The target is the ribonuclease VapC from Glycomyces.

Target sequence: MIVLDTNVISEISNPNGNERVYTWFGYLSKRKTAVTAVTVGEAWEGIVRLDEGARRKRLTDDFEGMLQEFFSGRVLPYDHAAAQHYAIISVKRSAAGLPIDKPDAQIAAICAARGFTLATRNIKDFIGTGIELINPWE

Starting minibinder sequence: SKYREILSLFEGEDDIDLGEVKEVEELKEELLKALKNGDKKKAKKVAKKLIKKAKKFEDEGYEEYSQNIYFYVPVLFWAFRPQ

A model of the two together, with the target as the first chain:
């Protein structure tokens, strides 16, 4: 199972996105891909900040369609097991002088609790979290 | 060949005919080019060919490569949707 970070989701949703990322994503099957509820929440936050109108309505409809089409049943929750991994990751990174921000620590924790790989552009943000990492841009 | 390497990504399906893999991979490139150029009529024609190929692979029991095609097509249309 490969979990897509926010920057990967943004890239595949963009008509000006990197061709290598599209090609990499195009070799996956949808049943082997997932997204976290943390990433989904970040995307919804961006939409909700927009004024009500045609653009917000279209982005809402588009995002709901993407979740249903690509990630139905594979929006991963921040559950109790993830919370335990979050505490370990957060404390270890802070003690090493390399604090990880909360959304990234939660994403890493969800991946760690399930033994899933994270796809992200920002490998450095996740070094030392104990999860397997892929950079689709490379 | 590069098509053998592509097939290695799909567990247990490396016996698919390489000529057919070549046809699919070329259609994938055609779809991307058509969408980048804004040629929606061409993009729809190529997508229909890809879906027919996916159905054929599905019927032959090549579920992984079929699912890959069923995933690739809508991802590209999503990326190039009206903004």
């Amino acid at each position: 199972m490969i979990v897509l970070d926010t920057n990967v989701i943004s890239e595949i949703s963009n008509p000006n996105g990197n061709e290598r990322v599209y090609t990499w994503f195009g070799y996956l099957s949808k049943r082997k891909t997932a997204v976290t509820a943390v990433t989904v929440g970040e995307a919804w936050e961006g939409i909700v900040r927009l004024d009500e109108g045609a653009r917000r309505k279209r982005l809402t409809d588009d995002f709901e369609g993407m979740l249903q089409e690509f990630f139905s049943g594979r929006v991963l929750p921040y559950d109790h097991a993830a919370a335990q991994h979050y505490a370990i990751i957060s404390v270890k990174r802070s003690a090493a002088g390399l604090p990880i921000d909360k959304p990234d620590a939660q994403i890493a924790a969800i991946c760690a609790a399930r033994g899933f790989t994270l796809a992200t552009r920002n490998i450095k943000d996740f070094i030392g979290t104990g999860i397997e990492l892929i950079n689709p841009w490379e | 060949s590069k098509y053998r390497e592509i097939l290695s990504l799909f567990e247990g399906e490396d016996d698919i005919d390489l000529g057919e893999v070549k046809e699919v991979e070329e259609l994938k490139e055609e779809l991307l080019k058509a969408l980048k150029n804004g040629d929606k009529k061409k993009a729809k024609k190529v997508a229909k060919k890809l879906i027919k190929k996916a159905k054929k692979f599905e019927d032959e029991g090549y579920e992984e490569y079929s699912q890959n095609i069923y995933f690739y097509v809508p991802v590209l249309f999503w990326a190039f949707r009206p903004q």

All structures and binding effects here are model predictions, and experiments might show something different.

We begin with three substitutions in the binder: Y72->N, F80->S and Q83->Y. Y72 rests against target G26, while F80 and Q83 both touch target P15. Predicted affinity decreases, and the starting design remains the running best. The variant cannot be placed reliably on the target, so the cost of giving up two aromatic rings is only a plausible explanation.

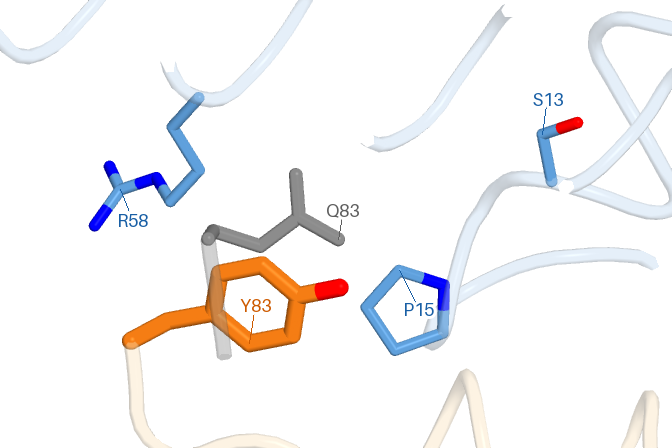
Q83->Y near target S13, P15 and R58, with the variant laid onto the earlier pose; old side chains are gray, new ones orange and target residues blue. Dashes in these pictures mark polar contacts in a single prediction; the text goes by what most predictions agree on, which may be fewer bonds.

Next come E11->A, in a loop with no lasting target contact, and E64->D, in helix 4, where the glutamate pairs with target R31. The combination is predicted to be neutral and is not kept. D64 now pairs with target K32, suggesting that either acid can find a partner on this basic loop.

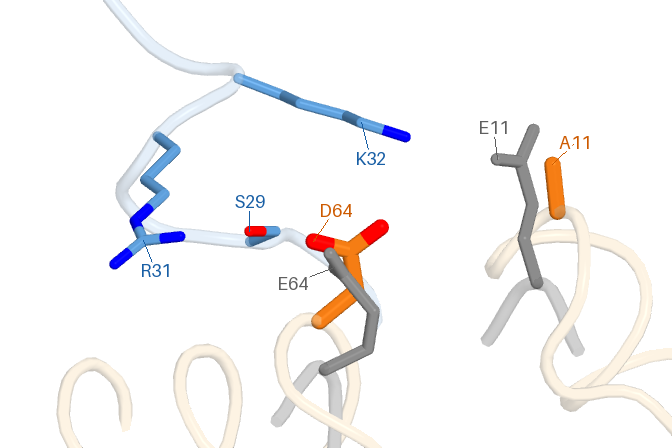
E64->D and E11->A, with target S29, R31 and K32.

Now take W78->L with F80->W. Binder W78 hydrogen-bonds to target S13 and lies against target D62, M66 and F70; binder F80 touches target P15. Predicted binding is reduced, and the pose becomes uncertain. Leucine has neither tryptophan's broad face nor its hydrogen-bond donor, although the larger ring at 80 could also be responsible.

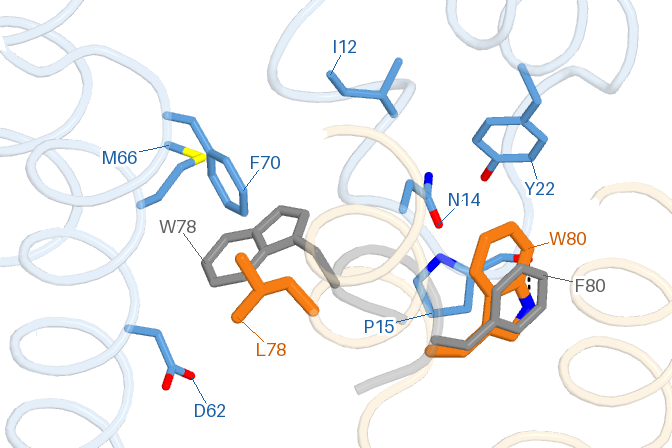
W78->L and F80->W, with target P15, D62, M66 and F70.

E63->Q and R81->E alter two salt bridges, to target R31 and D62 respectively. R81 also hydrogen-bonds to the backbone of target S13. This variant underperforms in silico, with no dependable pose. One likely problem is that E81 would bring a negative charge to an acidic partner.

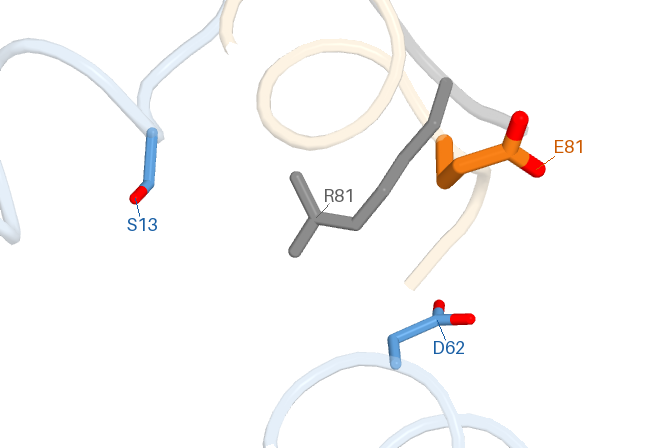
R81->E, with target S13 and D62.

We turn to E25->Y and N68->Y. Binder E25 only grazes target Y27, and binder N68 hydrogen-bonds to the backbone of target G26. The pair is predicted to be deleterious. No trustworthy pose emerges, but a bulky ring may fit poorly where a small amide meets the backbone.

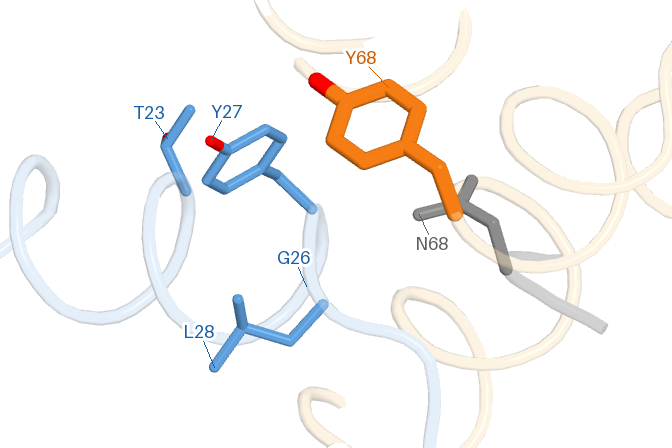
N68->Y, with target T23, G26, Y27 and L28.

E63->A and E64->R replace both binder acids that pair with target R31, while F80->L replaces a ring touching target P15. Predicted affinity decreases. The pose is unresolved, though putting a positive charge opposite the target's arginine could well contribute.

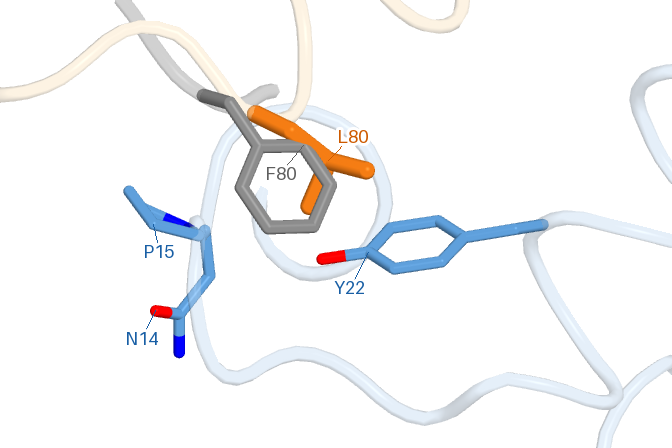
F80->L, with target N14, P15 and Y22.

F71->V comes alone. This phenylalanine in binder helix 4 nestles among target F25, S29, K30 and F70. The substitution is expected to reduce affinity, and it leaves the binder's placement in doubt. Valine is probably too short to span the space that the ring fills.

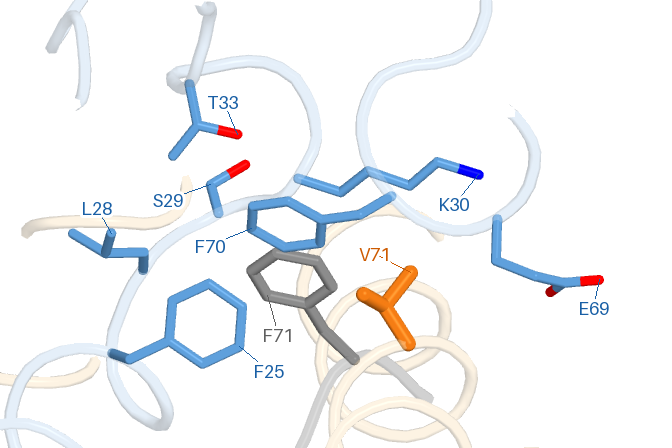
F71->V, with target F25, S29, K30 and F70.

F71->H changes the same position, together with Y72->F at the ring over target G26. Predicted binding is improved, and this becomes the running best. H71 preserves much of the packing and hydrogen-bonds to the backbone of target F25. F72 reaches target Y27 as well as G26, and binder E25 gains a hydrogen bond to that tyrosine. Both positions stay aromatic, which may suit this surface, but we cannot divide the credit.

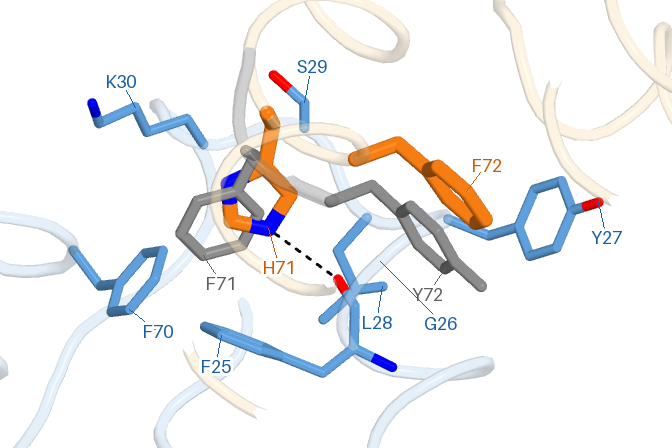
F71->H and Y72->F, with target F25, G26, Y27 and F70.

From there we try F72->R and P74->K. Binder F72 covers target G26 and Y27, and binder P74 touches target F70. Predicted affinity decreases sharply. With no credible pose to inspect, we can only suspect that one of the new charges disturbs the packing.

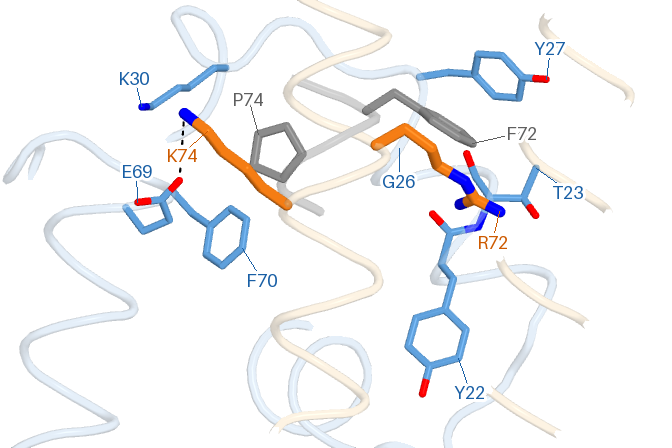
P74->K and F72->R, with target G26, Y27, E69 and F70.

The next variant combines L32->K, P74->K and A79->K. Binder L32, in helix 2, only brushes target E19 and Y22; P74 touches target F70, and A79 touches target Y22. It outperforms the running best in silico, and all three lysines are kept. K32 forms a salt bridge with target E19 and a hydrogen bond to T23. K74 pairs with target E69, despite the like charge of target K30 nearby, and K79 hydrogen-bonds to the backbone of target N14 and P15. Long cationic side chains seem to reach partners their predecessors could not. This also points to R72 as the likelier problem in the preceding variant.

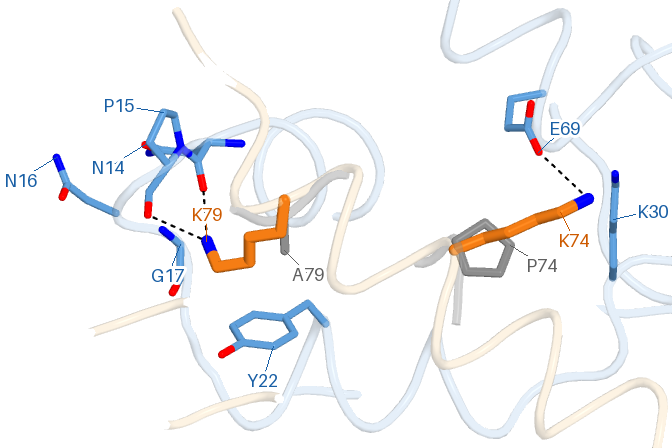
A79->K and P74->K, with target N14, P15, Y22, K30 and E69.

Now consider E60->K, in helix 3 without a stable target contact, and K79->R, at the lysine bonded to the target backbone. The pair is predicted to be beneficial and gives the new running best. R79 hydrogen-bonds to the backbone of target P15 and G17 and lies against P15, N16 and Y22. Arginine's flat, donor-rich end may suit this loop, though binder K60 could help indirectly without making contact.

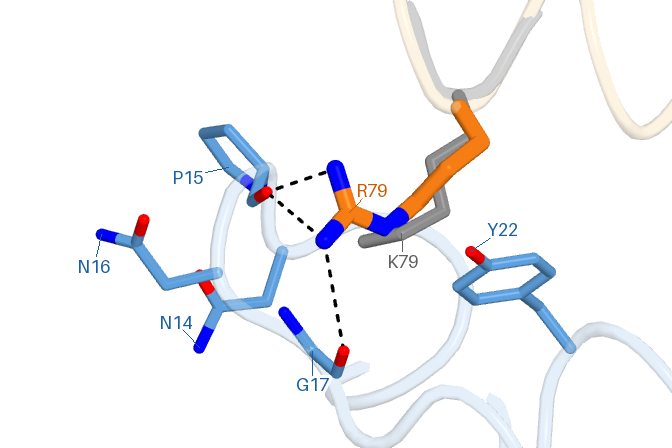
K79->R, with target P15, N16, G17 and Y22.

N68->S, F72->R and K74->R all fall in helix 4. N68 by now bonds to the backbone of target G26, Y27 and L28, F72 covers target G26 and Y27, and K74 pairs with target E69. Predicted binding is greatly reduced. R74 keeps the salt bridge, but S68 loses its hold on the target and R72 touches only G26. The weakened grip around target Y27 is the likely cause.

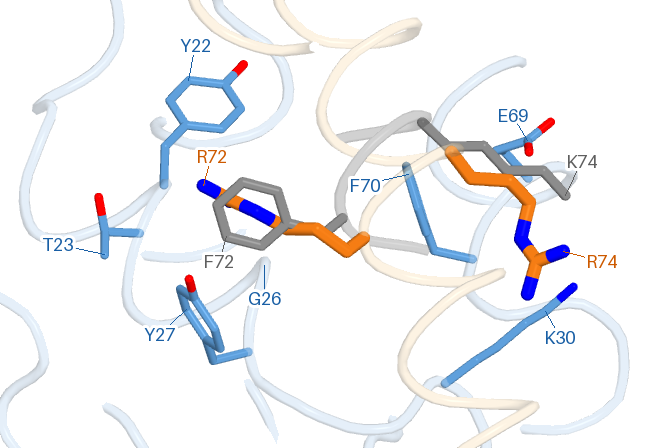
K74->R and F72->R, with target G26, Y27, E69 and F70.

H71->Y replaces the histidine that bonds to the backbone of target F25 and touches target G26, K30 and F70. Predicted affinity increases, and tyrosine is carried forward. Y71 gives up that hydrogen bond but adds target L28 to its packing partners. Elsewhere, binder W78 bonds to the backbone of target I12, and binder R79 takes over from binder K36 in pairing with target E19. Filling the space at 71 appears to matter more than the lost bond.

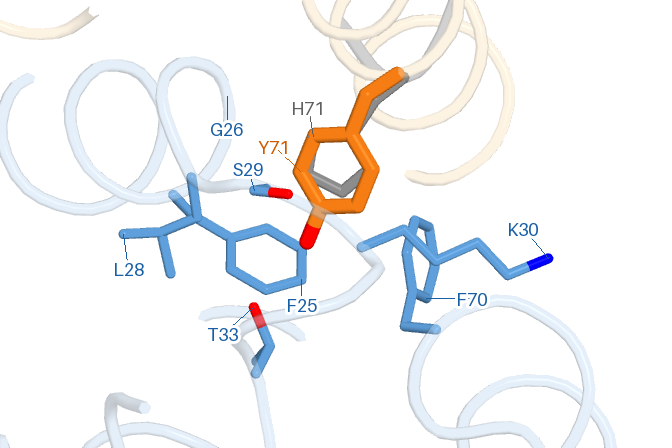
H71->Y, with target F25, G26, L28, K30 and F70.

Next are Y71->D and R79->Y, replacing the ring between target F25 and F70 and the arginine that engages target P15, G17 and E19. Together they are predicted to be strongly deleterious, with no reliable pose. Aspartate would put a charge in largely nonpolar surroundings, and tyrosine cannot form the salt bridge; either might explain the drop.

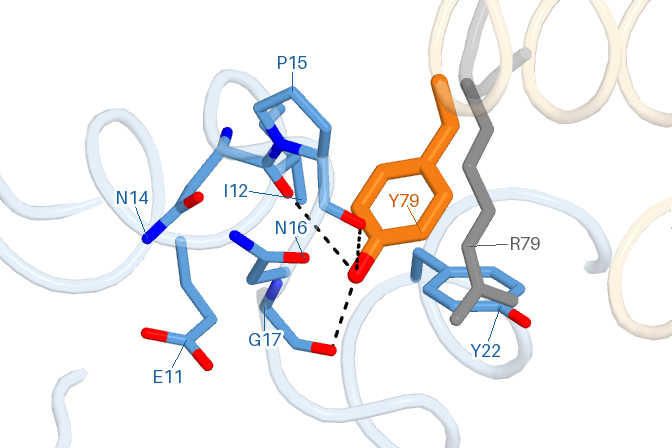
R79->Y, with target P15, G17 and Y22.

R81->Y tests the binder's terminal loop, where arginine bonds to the backbone of target S13 and pairs with target D62. This is expected to reduce affinity substantially. Y81 finds no lasting contact, and the bonds from binder W78 to target I12 and binder R79 to target E19 also disappear. R81 apparently helps secure this whole end of the interface.

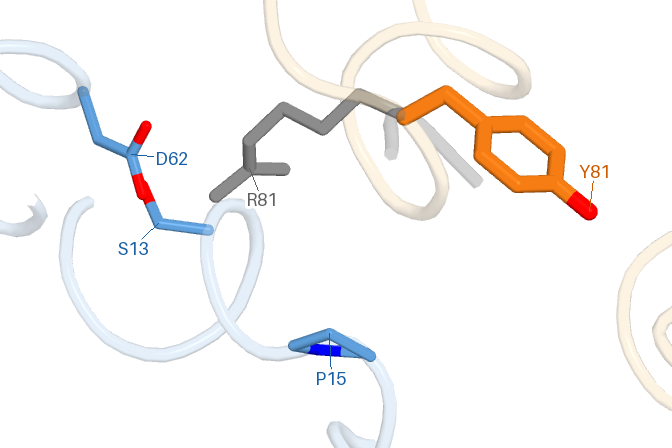
R81->Y, with target S13, P15 and D62.

G19->D changes a binder position with no persistent target contact, and Y71->H replaces the ring reaching from target F25 to L28 and K30. The variant underperforms in silico. H71 regains its backbone bond but loses target L28 and K30, while binder D19 makes no contact. That fits the earlier preference for tyrosine, although D19 may contribute.

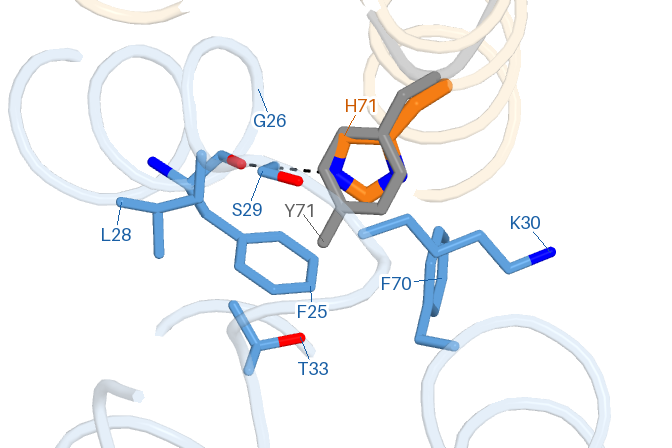
Y71->H, with target F25, L28, K30 and F70.

K32->R and R79->W change the two binder residues paired with target E19. Predicted affinity falls steeply. R32 retains its salt bridge, whereas W79 spreads over target E11, I12, G17, N18 and Y22 without arginine's polar bonds. Added bulk seems a poor trade for them.

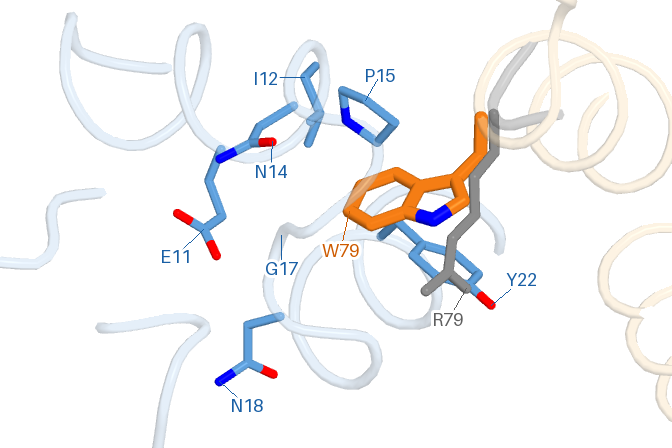
R79->W, with target I12, G17, N18 and Y22.

E25->D shortens the binder acid that hydrogen-bonds to target Y27. Predicted binding is markedly reduced. Yet D25 keeps the hydrogen bond, so the contacts do not explain this result. Aspartate's lower helix propensity is one possibility.

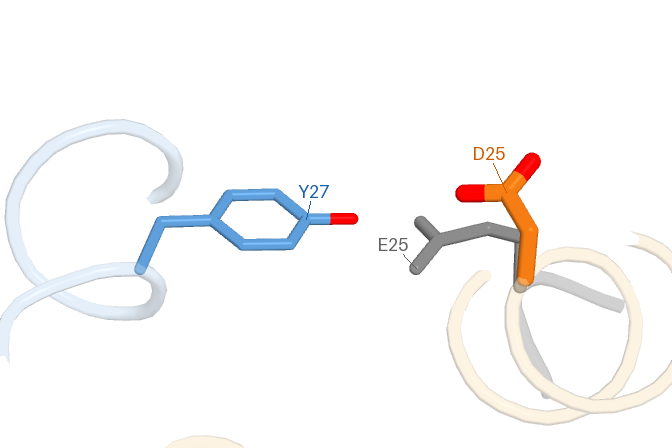
E25->D, with target Y27.

Then we have E25->V, E64->R and Y71->I, replacing the binder's partners for target Y27, target R31 and the F25/F70 patch, respectively. The set is predicted to be highly deleterious, and the pose is uncertain. A lost hydrogen bond, a reversed charge and a missing ring are all candidate causes.

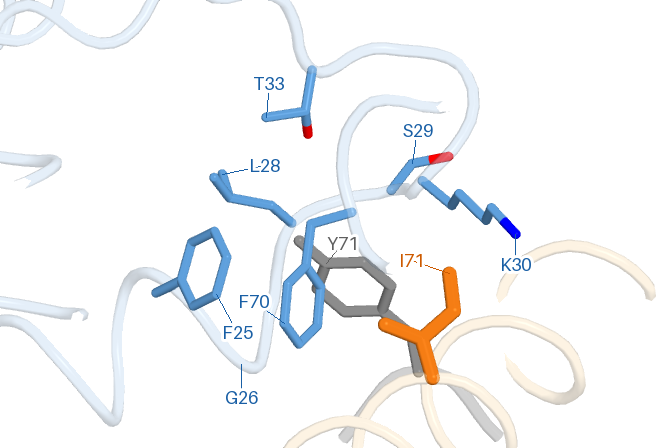
Y71->I, with the variant laid onto the earlier pose beside target F25, L28, K30 and F70.

The best design overall is therefore the one produced by H71->Y. Relative to the start, it carries L32->K, E60->K, F71->Y, Y72->F, P74->K and A79->R. Its predicted binding is greatly improved, and its interface is modelled with confidence.

Final sequence: SKYREILSLFEGEDDIDLGEVKEVEELKEELKKALKNGDKKKAKKVAKKLIKKAKKFEDKGYEEYSQNIYYFVKVLFWRFRPQ

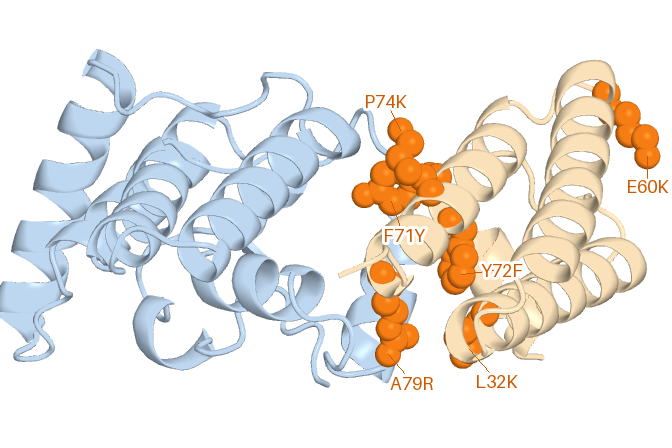
The final complex, with the target pale blue, the binder pale orange and side chains that differ from the start as orange spheres.

So what does this target want? The predictions favor a binder helix with a hydrophobic center: Y71 and V75 against target F25 and F70, F72 over target G26 and Y27, and W78 against target M66 and F70. Around it, they favor binder N68 bonding to the target backbone, E25 to target Y27, and an acid at 64 facing the target's basic loop. Cationic binder residues meet the target's acids: K32 and R79 at E19, K74 at E69, and R81 at D62, with both arginines also bonding to backbone.

Single substitutions give the firmest evidence, supporting tyrosine over histidine and phenylalanine over valine at binder position 71, arginine over tyrosine at 81, and glutamate over aspartate at 25. The combined variants argue more tentatively against arginine at 64 or 72, aromatic rings at 79, and replacing N68 or W78.